# Side-chain swaps in a minibinder against a nuclear transport factor 2 family protein

The target was a nuclear transport factor 2 family protein from Azospirillum.

Target sequence: MTLPSPVLAYIDADGRNDGVALIDAFAPDAAVKDEGRTHVGQKAIGAWWRAAKAKYQHVIEPLESTEDGRTTRVLVNVTGQFPGTPARMVFAFRVEDSRIAGLEITP

Starting binder sequence: DVTLTETITFEVTIGDTIVSATVTTDGTAKVIDDDGNEVTVSVELEVHDGYLHVILYLEFIAGDTEVYAAVVPTLDENNEILKIFVFKDN

Computed backbone of the complex, before any changes:
């Protein structure tokens, strides 16, 4: 499994609970779509991620990936404090200029 | 749409820092550390699975280190605190 460098940086930062490094993986105007909500910009993305960590104490494990143009889709095993854990989710990363420009998380 | 119906006050430990938080019904918060210094805070309210989450985003200096944290008292239908979730950046 080969992942773009900003996707690896996201996964590594998430695993270390390093919010500064996690935010740095994103482009300044990036968007995250999760749970039906969209979070735009590095500040909003950091808030989304820290709130999710607080609520769910989640741990992610990438299982496999596919690339389609600029989009890298990663099948991720997500363990946390929520019903139905562990759950398999798709993290669809759109990468531009070595930064994550978009992330969509779906079941 | 969902609002606090009464002021909540609580203490929580974030790393080595104890903070006291007050969140008023207008959705604003005041957070004070154990030395009496105000802590930068912003507040978001969210309903999840019928419970009100009051999400406090905190930024402060502990020693020489900048700390980023999320603190989430979760309230029942009567606005009683059931539990408080805490996350601090490493």
């Amino acid at each position: 499994m080969t992942l773009p460098s900003p996707v690896l940086a996201y996964i590594d930062a998430d695993g270390r609970n390093d919010g500064v490094a996690l935010i740095d993986a994103f482009a300044p105007d990036a968007a995250v779509k999760d749970e039906g909500r969209t979070h735009v910009g590095q500040k909003a993305i950091g808030a989304w991620w820290r709130a999710a960590k607080a609520k769910y104490q989640h741990v992610i494990e990438p299982l496999e990936s596919t690339e389609d143009g600029r989009t890298t889709r990663v099948l991720v095993n997500v363990t946390g404090q929520f019903p139905g854990t562990p759950a398999r989710m798709v993290f669809a990363f759109r990468v531009e200029d070595s930064r994550i420009a978009g992330l969509e998380i779906t079941p | 749409d969902v609002t606090l119906t009464e002021t909540i006050t609580f203490e929580v430990t974030i790393g080595d820092t104890i903070v006291s938080a007050t969140v008023t019904t207008d959705g604003t918060a005041k957070v004070i550390d154990d030395d009496g210094n105000e802590v930068t805070v912003s507040v978001e309210l969210e309903v999840h699975d019928g419970y009100l989450h009051v999400i406090l985003y905190l930024e402060f200096i502990a020693g020489d280190t900048e700390v980023y944290a999320a603190v989430v008292p979760t309230l029942d239908e009567n606005n009683e605190i059931l539990k408080i979730f805490v996350f601090k950046d490493n």

Structures and outcomes alike were computed, so every verdict rests on a prediction rather than a measurement.

## The binder's sheet against target Arg50

The first variant changed binder Glu11 to Thr and Tyr68 to Leu, and computed binding went down sharply relative to the parent sequence (the best design so far, here the starting one). Position 11, on strand 1, had no steady target contact in either form. On strand 6, Leu68 lay against the target's helical Arg50 just as the tyrosine had. Binder Glu46 also came near the like-charged target Glu35, but the contacts did not clearly explain the loss.

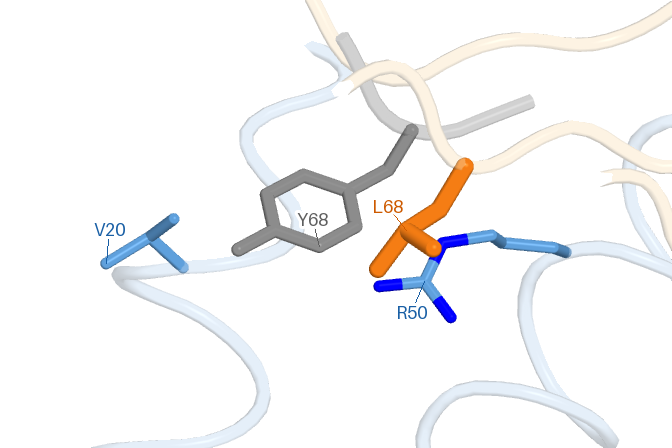
Tyr68 to Leu beside target Val20 and Arg50, with the old side chain gray, the new one orange and target residues blue. In every panel, a dashed line is a polar contact in that particular model; some don't hold up in repeat predictions, and the text doesn't count them.

With Ile55 to Met, Tyr68 to Gly and Asp89 to Trp, computed binding fell steeply. Ile55 on strand 5 had only grazed target Ala51, whereas Asp89 on strand 7 had formed a salt bridge with target Arg50 and a hydrogen bond to the backbone of target Gly19. The variant could not be placed reliably, perhaps because the arginine lost both an aromatic neighbor and a countercharge.

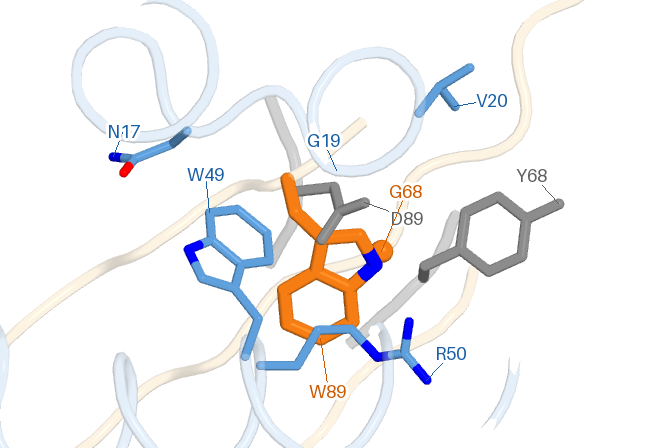
Asp89 to Trp and Tyr68 to Gly, with target Gly19, Trp49 and Arg50.

Swapping Glu46 to Lys, Phe87 to Leu and Asp89 to Lys sent computed binding far down. Glu46 on strand 4 had paired with target Lys55, and Phe87 on strand 7 had rested against target Asn17, Trp49, Arg50, Lys53 and Ala54. No dependable complex emerged. Two new lysines facing a positively charged helix probably caused repulsion, though their effect could not be separated from the leucine's.

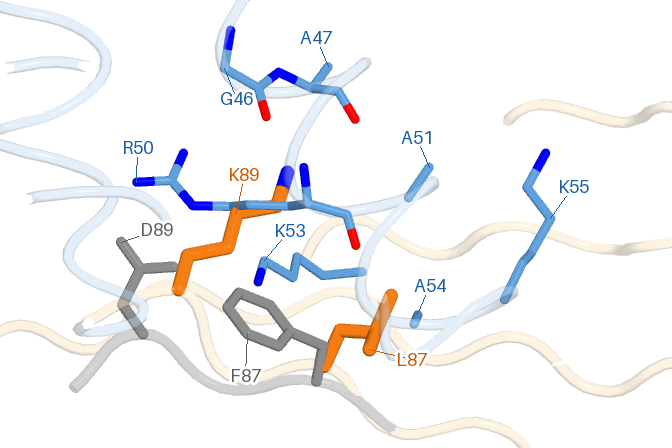
Phe87 to Leu and Asp89 to Lys, laid onto the parent's pose near target Arg50, Lys53 and Ala54.

The next variant combined Tyr57 to Phe, Phe85 to Trp and Asn90 to Trp, and computed binding dropped heavily. Tyr57 on strand 5 had covered target Ala47 and Ala51, while Phe85 on strand 7 had met target Ala54 and Lys55. The terminal Asn90 had hydrogen-bonded to the target backbone at Arg16 and Asn17. The tryptophans may have been too bulky, but the variant's placement was too uncertain to tell.

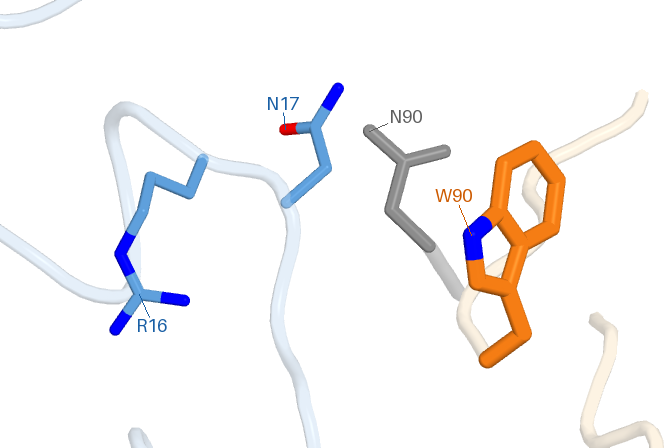
Asn90 to Trp, overlaid on the parent's pose beside target Arg16 and Asn17.

When Phe85 to His was paired with Asp89 to Ser, computed binding went down. His85 touched and hydrogen-bonded to Gln57 in a target loop, in place of the phenylalanine's helix contacts. Ser89 still leaned on target Arg50 but made neither the salt bridge nor the bond to target Gly19, and binder Asn90 lost its contacts too. Elsewhere, binder Ile55 reached target Lys55, binder Glu59 paired with target Lys43, and binder Glu46 approached target Glu35. The added contacts apparently did not repay the losses.

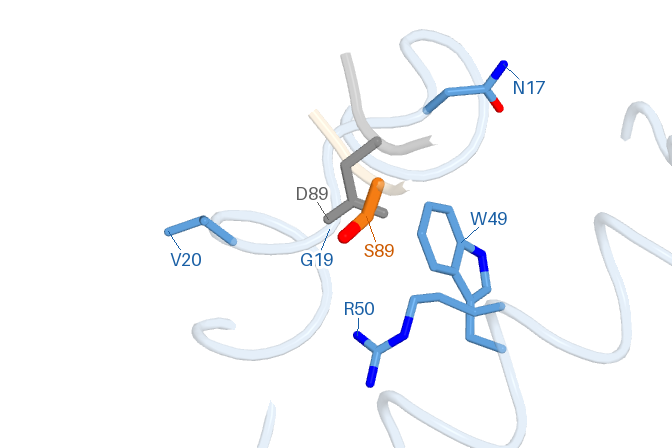
Asp89 to Ser among target Asn17, Gly19 and Arg50.

Changing Glu46 to Ala and Tyr68 to Trp brought computed binding down a long way. Alanine could not keep the glutamate's salt bridge with target Lys55, and tryptophan put a larger ring where tyrosine had met target Arg50. Either could have mattered, and there was no trustworthy structure to distinguish them.

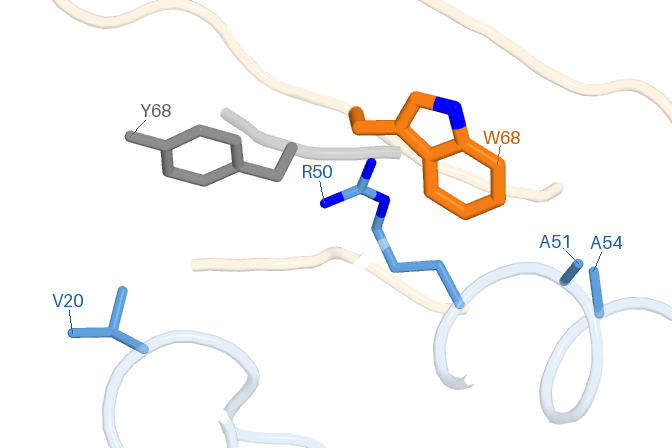
Tyr68 to Trp beside target Arg50, Ala51 and Ala54.

## Strand 7 and its neighbors along the target helix

Val86 to Ile with Asn90 to Ser left computed binding about level, and the parent sequence was retained. Either side chain at position 86 merely brushed target Ala54. Ser90 lost the hydrogen bond to target Arg16 but kept its packing and main-chain hydrogen bond with target Asn17. A bond between backbones needs no particular side chain, which may explain the tolerance.

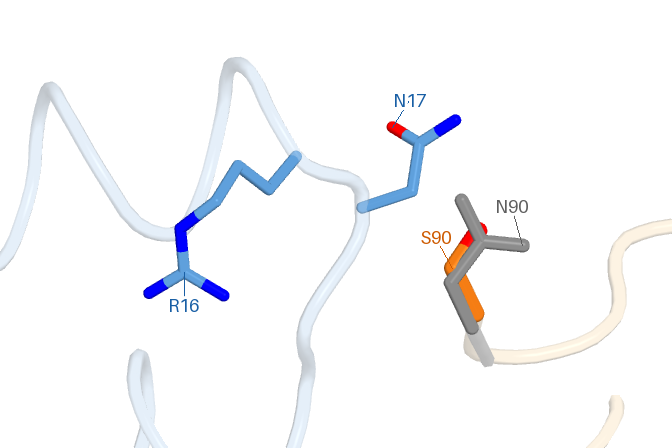
Asn90 to Ser next to target Arg16 and Asn17.

For Glu44 to Ser, Val86 to Ile and Phe87 to Arg, computed binding went down sharply. Serine removed the strand 4 charge that had paired with Arg37 on a target strand, while Arg87 brought a long, positive side chain to a site bordered by target Arg50 and Lys53. The complex was unresolved, but these seemed likelier causes than the previously tolerated isoleucine.

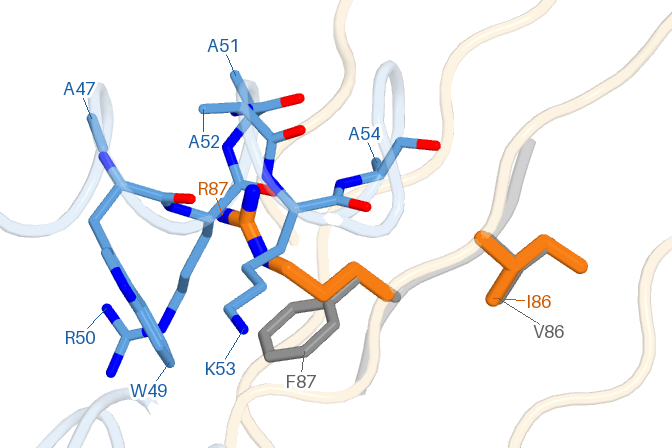
Phe87 to Arg and Val86 to Ile, laid onto the parent's pose along target Arg50, Lys53 and Ala54.

Tyr68 to Ser together with Phe87 to Asn produced a large fall in computed binding. Both rings had lain against target Arg50, and no convincing arrangement was predicted for their replacements. Polar groups are costly to bury without partners, so they may have suited the hydrocarbon parts of this surface poorly.

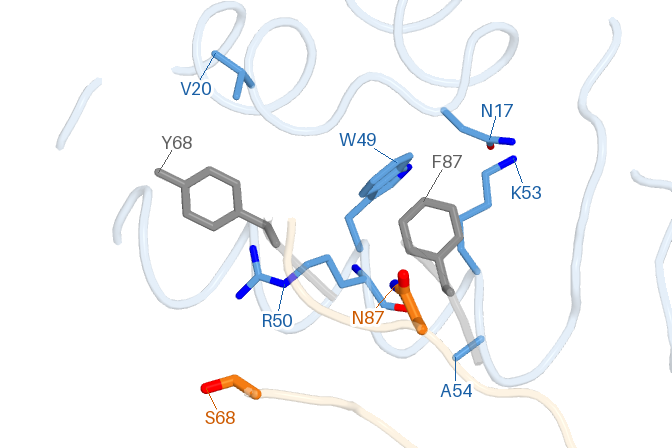
Phe87 to Asn and Tyr68 to Ser, with target Trp49, Arg50, Lys53 and Ala54.

In the variant carrying Tyr57 to Leu and Asp89 to Ser, computed binding went far down. Serine again removed the charge facing target Arg50, and leucine replaced the flat ring over target Ala47 and Ala51. Alanines leave a shallow helix surface that a ring may cover better, although the variant gave no reliable structure to confirm this.

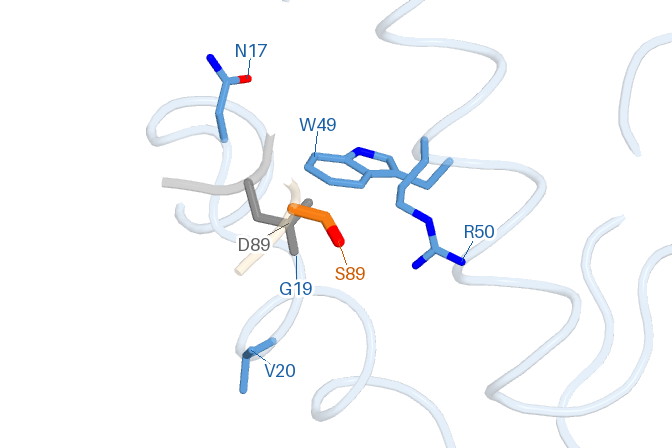
Asp89 to Ser near target Gly19, Val20 and Arg50.

After the swaps Tyr68 to Ser and Val86 to Met, computed binding dropped steeply. Position 86 had made only glancing contact with target Ala54, so the shortened, polar side chain opposite target Arg50 was a plausible cause. With the binder's position uncertain, a role for methionine could not be excluded.

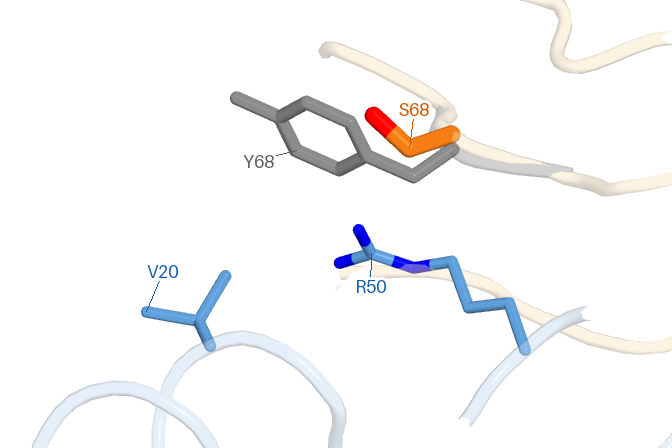
Tyr68 to Ser, overlaid on the parent's pose beside target Val20 and Arg50.

Another variant joined Glu6 to Lys with Tyr57 to Leu and Asp89 to Ser, and computed binding fell far below that of the parent sequence. Glu6 sat in a loop with no lasting target contact. Reversing its charge did not rescue the other two swaps, and the binder again found no clear position.

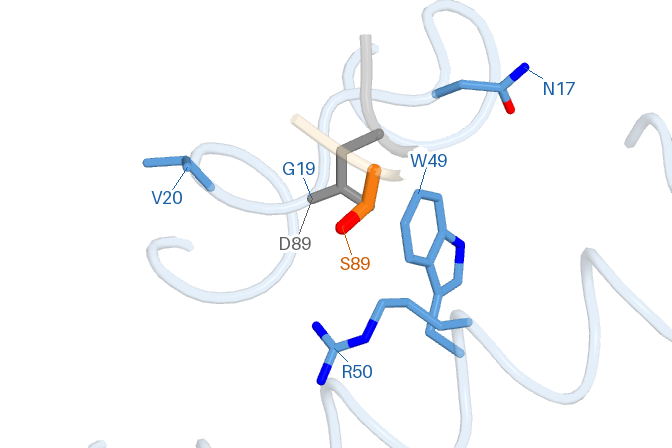
Asp89 to Ser, with target Asn17, Gly19, Trp49 and Arg50.

With Glu11 to Thr, Tyr68 to Leu and Phe87 to Ala, computed binding went up sharply, and all three swaps entered the parent sequence. Thr11 made no steady contact, and Leu68 stayed against target Arg50. Ala87 kept target Arg50, Lys53 and Ala54 but gave up Asn17 and Trp49. On strand 5, binder His53 gained contact with target Tyr56, and binder Ile55 with target Lys55. Binder Asn90 lost its contacts, and binder Glu46 neared target Glu35.

This variant differed from the first only at position 87, which tied the gain to alanine in this background. A methyl group probably let the sheet settle against the helix in a way the ring had prevented. The leucine, arginine and asparagine tried there earlier were all larger, though each had come with other swaps.

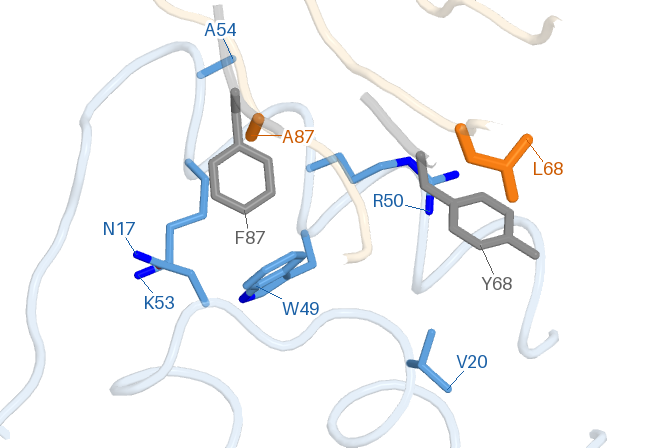
Phe87 to Ala and Tyr68 to Leu, with target Trp49, Arg50, Lys53 and Ala54.

## Strand 5 and the acidic side chains

Asp26 to Glu, His53 to Tyr and Tyr57 to Glu took computed binding far down from the new parent sequence. Loop residue Asp26 had no regular partner, but His53 had rested on target Lys55 and Tyr56, and Tyr57 on target Ala47 and Ala51. No reliable complex was predicted. A carboxylate would be a poor match for two alanines, and the larger ring at position 53 may also have interfered.

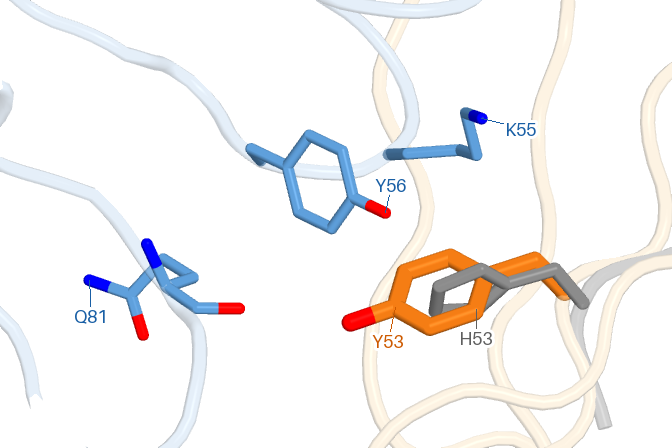
His53 to Tyr, laid onto the parent's pose near target Lys55, Tyr56 and Gln81.

Combining Glu44 to Lys with Asp89 to Pro lowered computed binding greatly. Lysine put a positive charge where glutamate had paired with target Arg37. In this parent, Asp89 had a salt bridge to target Arg50 and a main-chain hydrogen bond with target Gly19. Proline, uncharged and restrictive to the backbone, could have disrupted both, although the variant's arrangement remained uncertain.

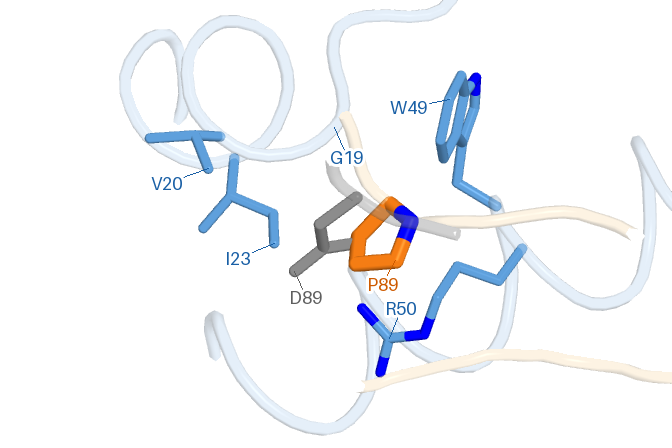
Asp89 to Pro, overlaid on the parent's pose among target Gly19, Trp49 and Arg50.

The swaps Glu44 to His, Leu68 to Glu and Asp89 to Met drove computed binding steeply down. They removed the acidic partners of target Arg37 and Arg50, along with the leucine lying against the latter. A new acid at position 68 apparently could not compensate, and the binder was not placed with any certainty.

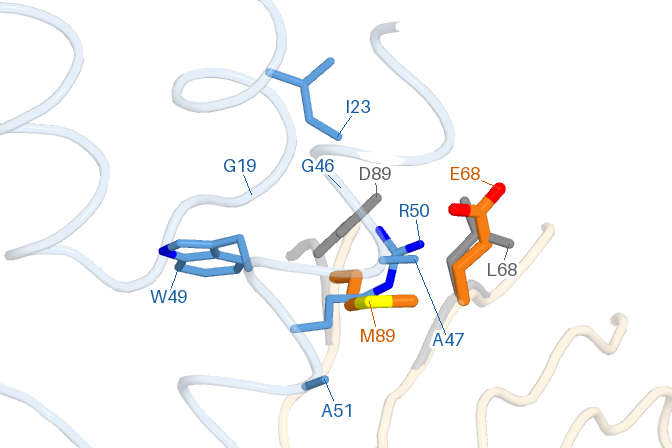
Asp89 to Met and Leu68 to Glu, laid onto the parent's pose beside target Gly19, Ala47 and Arg50.

## The edge near target Gln81 and Pro83

For Glu44 to Asp, Asp49 to His and Lys83 to Met, computed binding went down heavily. Binder Asp49, in a loop, had touched Pro83 in a target loop, and Lys83 on strand 7 had skimmed target Gln81. Asp44 kept its charge but may have been too short to reach target Arg37. Without a dependable structure, the cause stayed open.

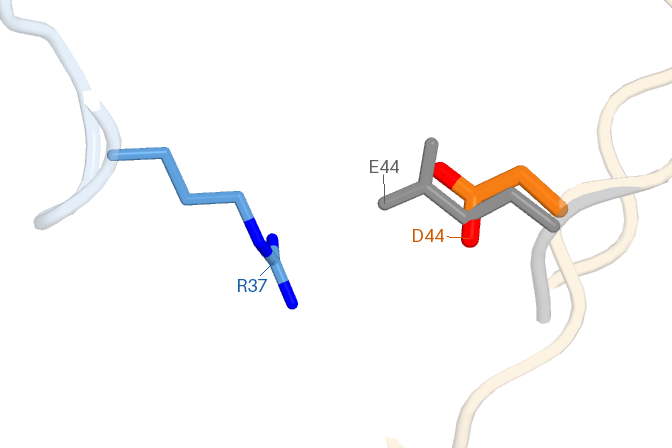
Glu44 to Asp, overlaid on the parent's pose opposite target Arg37.

When Phe85 to Gly was paired with Lys88 to Tyr, computed binding went up, and both swaps were kept. Phe85 had packed against target Ala54, Gln57 and Gln81 in the parent sequence, whereas glycine only grazed the first two. Lys88 had brushed target Asn17, Trp49 and Arg50, and tyrosine brushed just the arginine. Binder Ala70 now met target Ala51, binder Lys83 hydrogen-bonded to target Gln81, and binder Asp89 gained a hydrogen bond to the backbone of target Gly19. Removing another ring from strand 7 may have allowed a closer fit, but neither swap was tested alone.

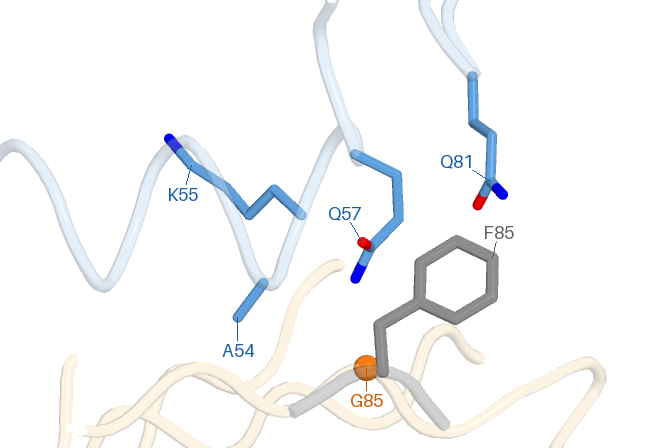
Phe85 to Gly beside target Ala54, Lys55, Gln57 and Gln81.

## The interface as a whole

That variant ranked best overall, with a confidently modelled interface and computed binding far above the start. It carried Glu11 to Thr, Tyr68 to Leu, Phe85 to Gly, Phe87 to Ala and Lys88 to Tyr.

Final binder sequence: DVTLTETITFTVTIGDTIVSATVTTDGTAKVIDDDGNEVTVSVELEVHDGYLHVILYLEFIAGDTEVLAAVVPTLDENNEILKIGVAYDN

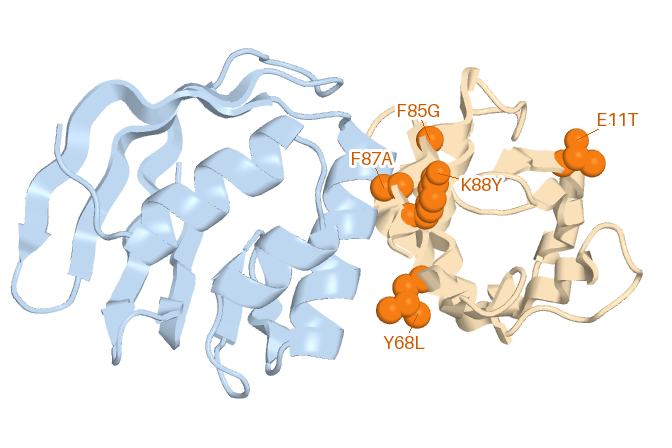
The final complex, with the target pale blue, the binder pale orange and side chains that differ from the start as orange spheres.

The predictions favored a sheet lying along the target helix from Ala47 to Tyr56. Binder Tyr57 covered target Ala47 and Ala51, while binder Leu68, Ala70 and Ala87 met target Arg50. Binder His53, Ile55 and Val72 gathered around target Lys55, and at the edge binder Tyr51 and Lys83 reached target Pro83 and Gln81, respectively. Small residues were favored where strand 7 faced the target, most clearly alanine at position 87 and less certainly glycine at 85.

Around this largely nonpolar patch, the predictions favored acids opposite the target's bases: binder Glu44 with target Arg37, Glu46 with target Lys55, and Asp89 with target Arg50. Every variant that altered one of these acids lost computed binding, though always alongside other swaps. The predictions therefore argued against removing or reversing those charges, putting glycine or small polar or acidic residues at position 68, replacing Tyr57, or keeping bulk at position 87, where the ring touched more target residues than alanine and still ranked lower.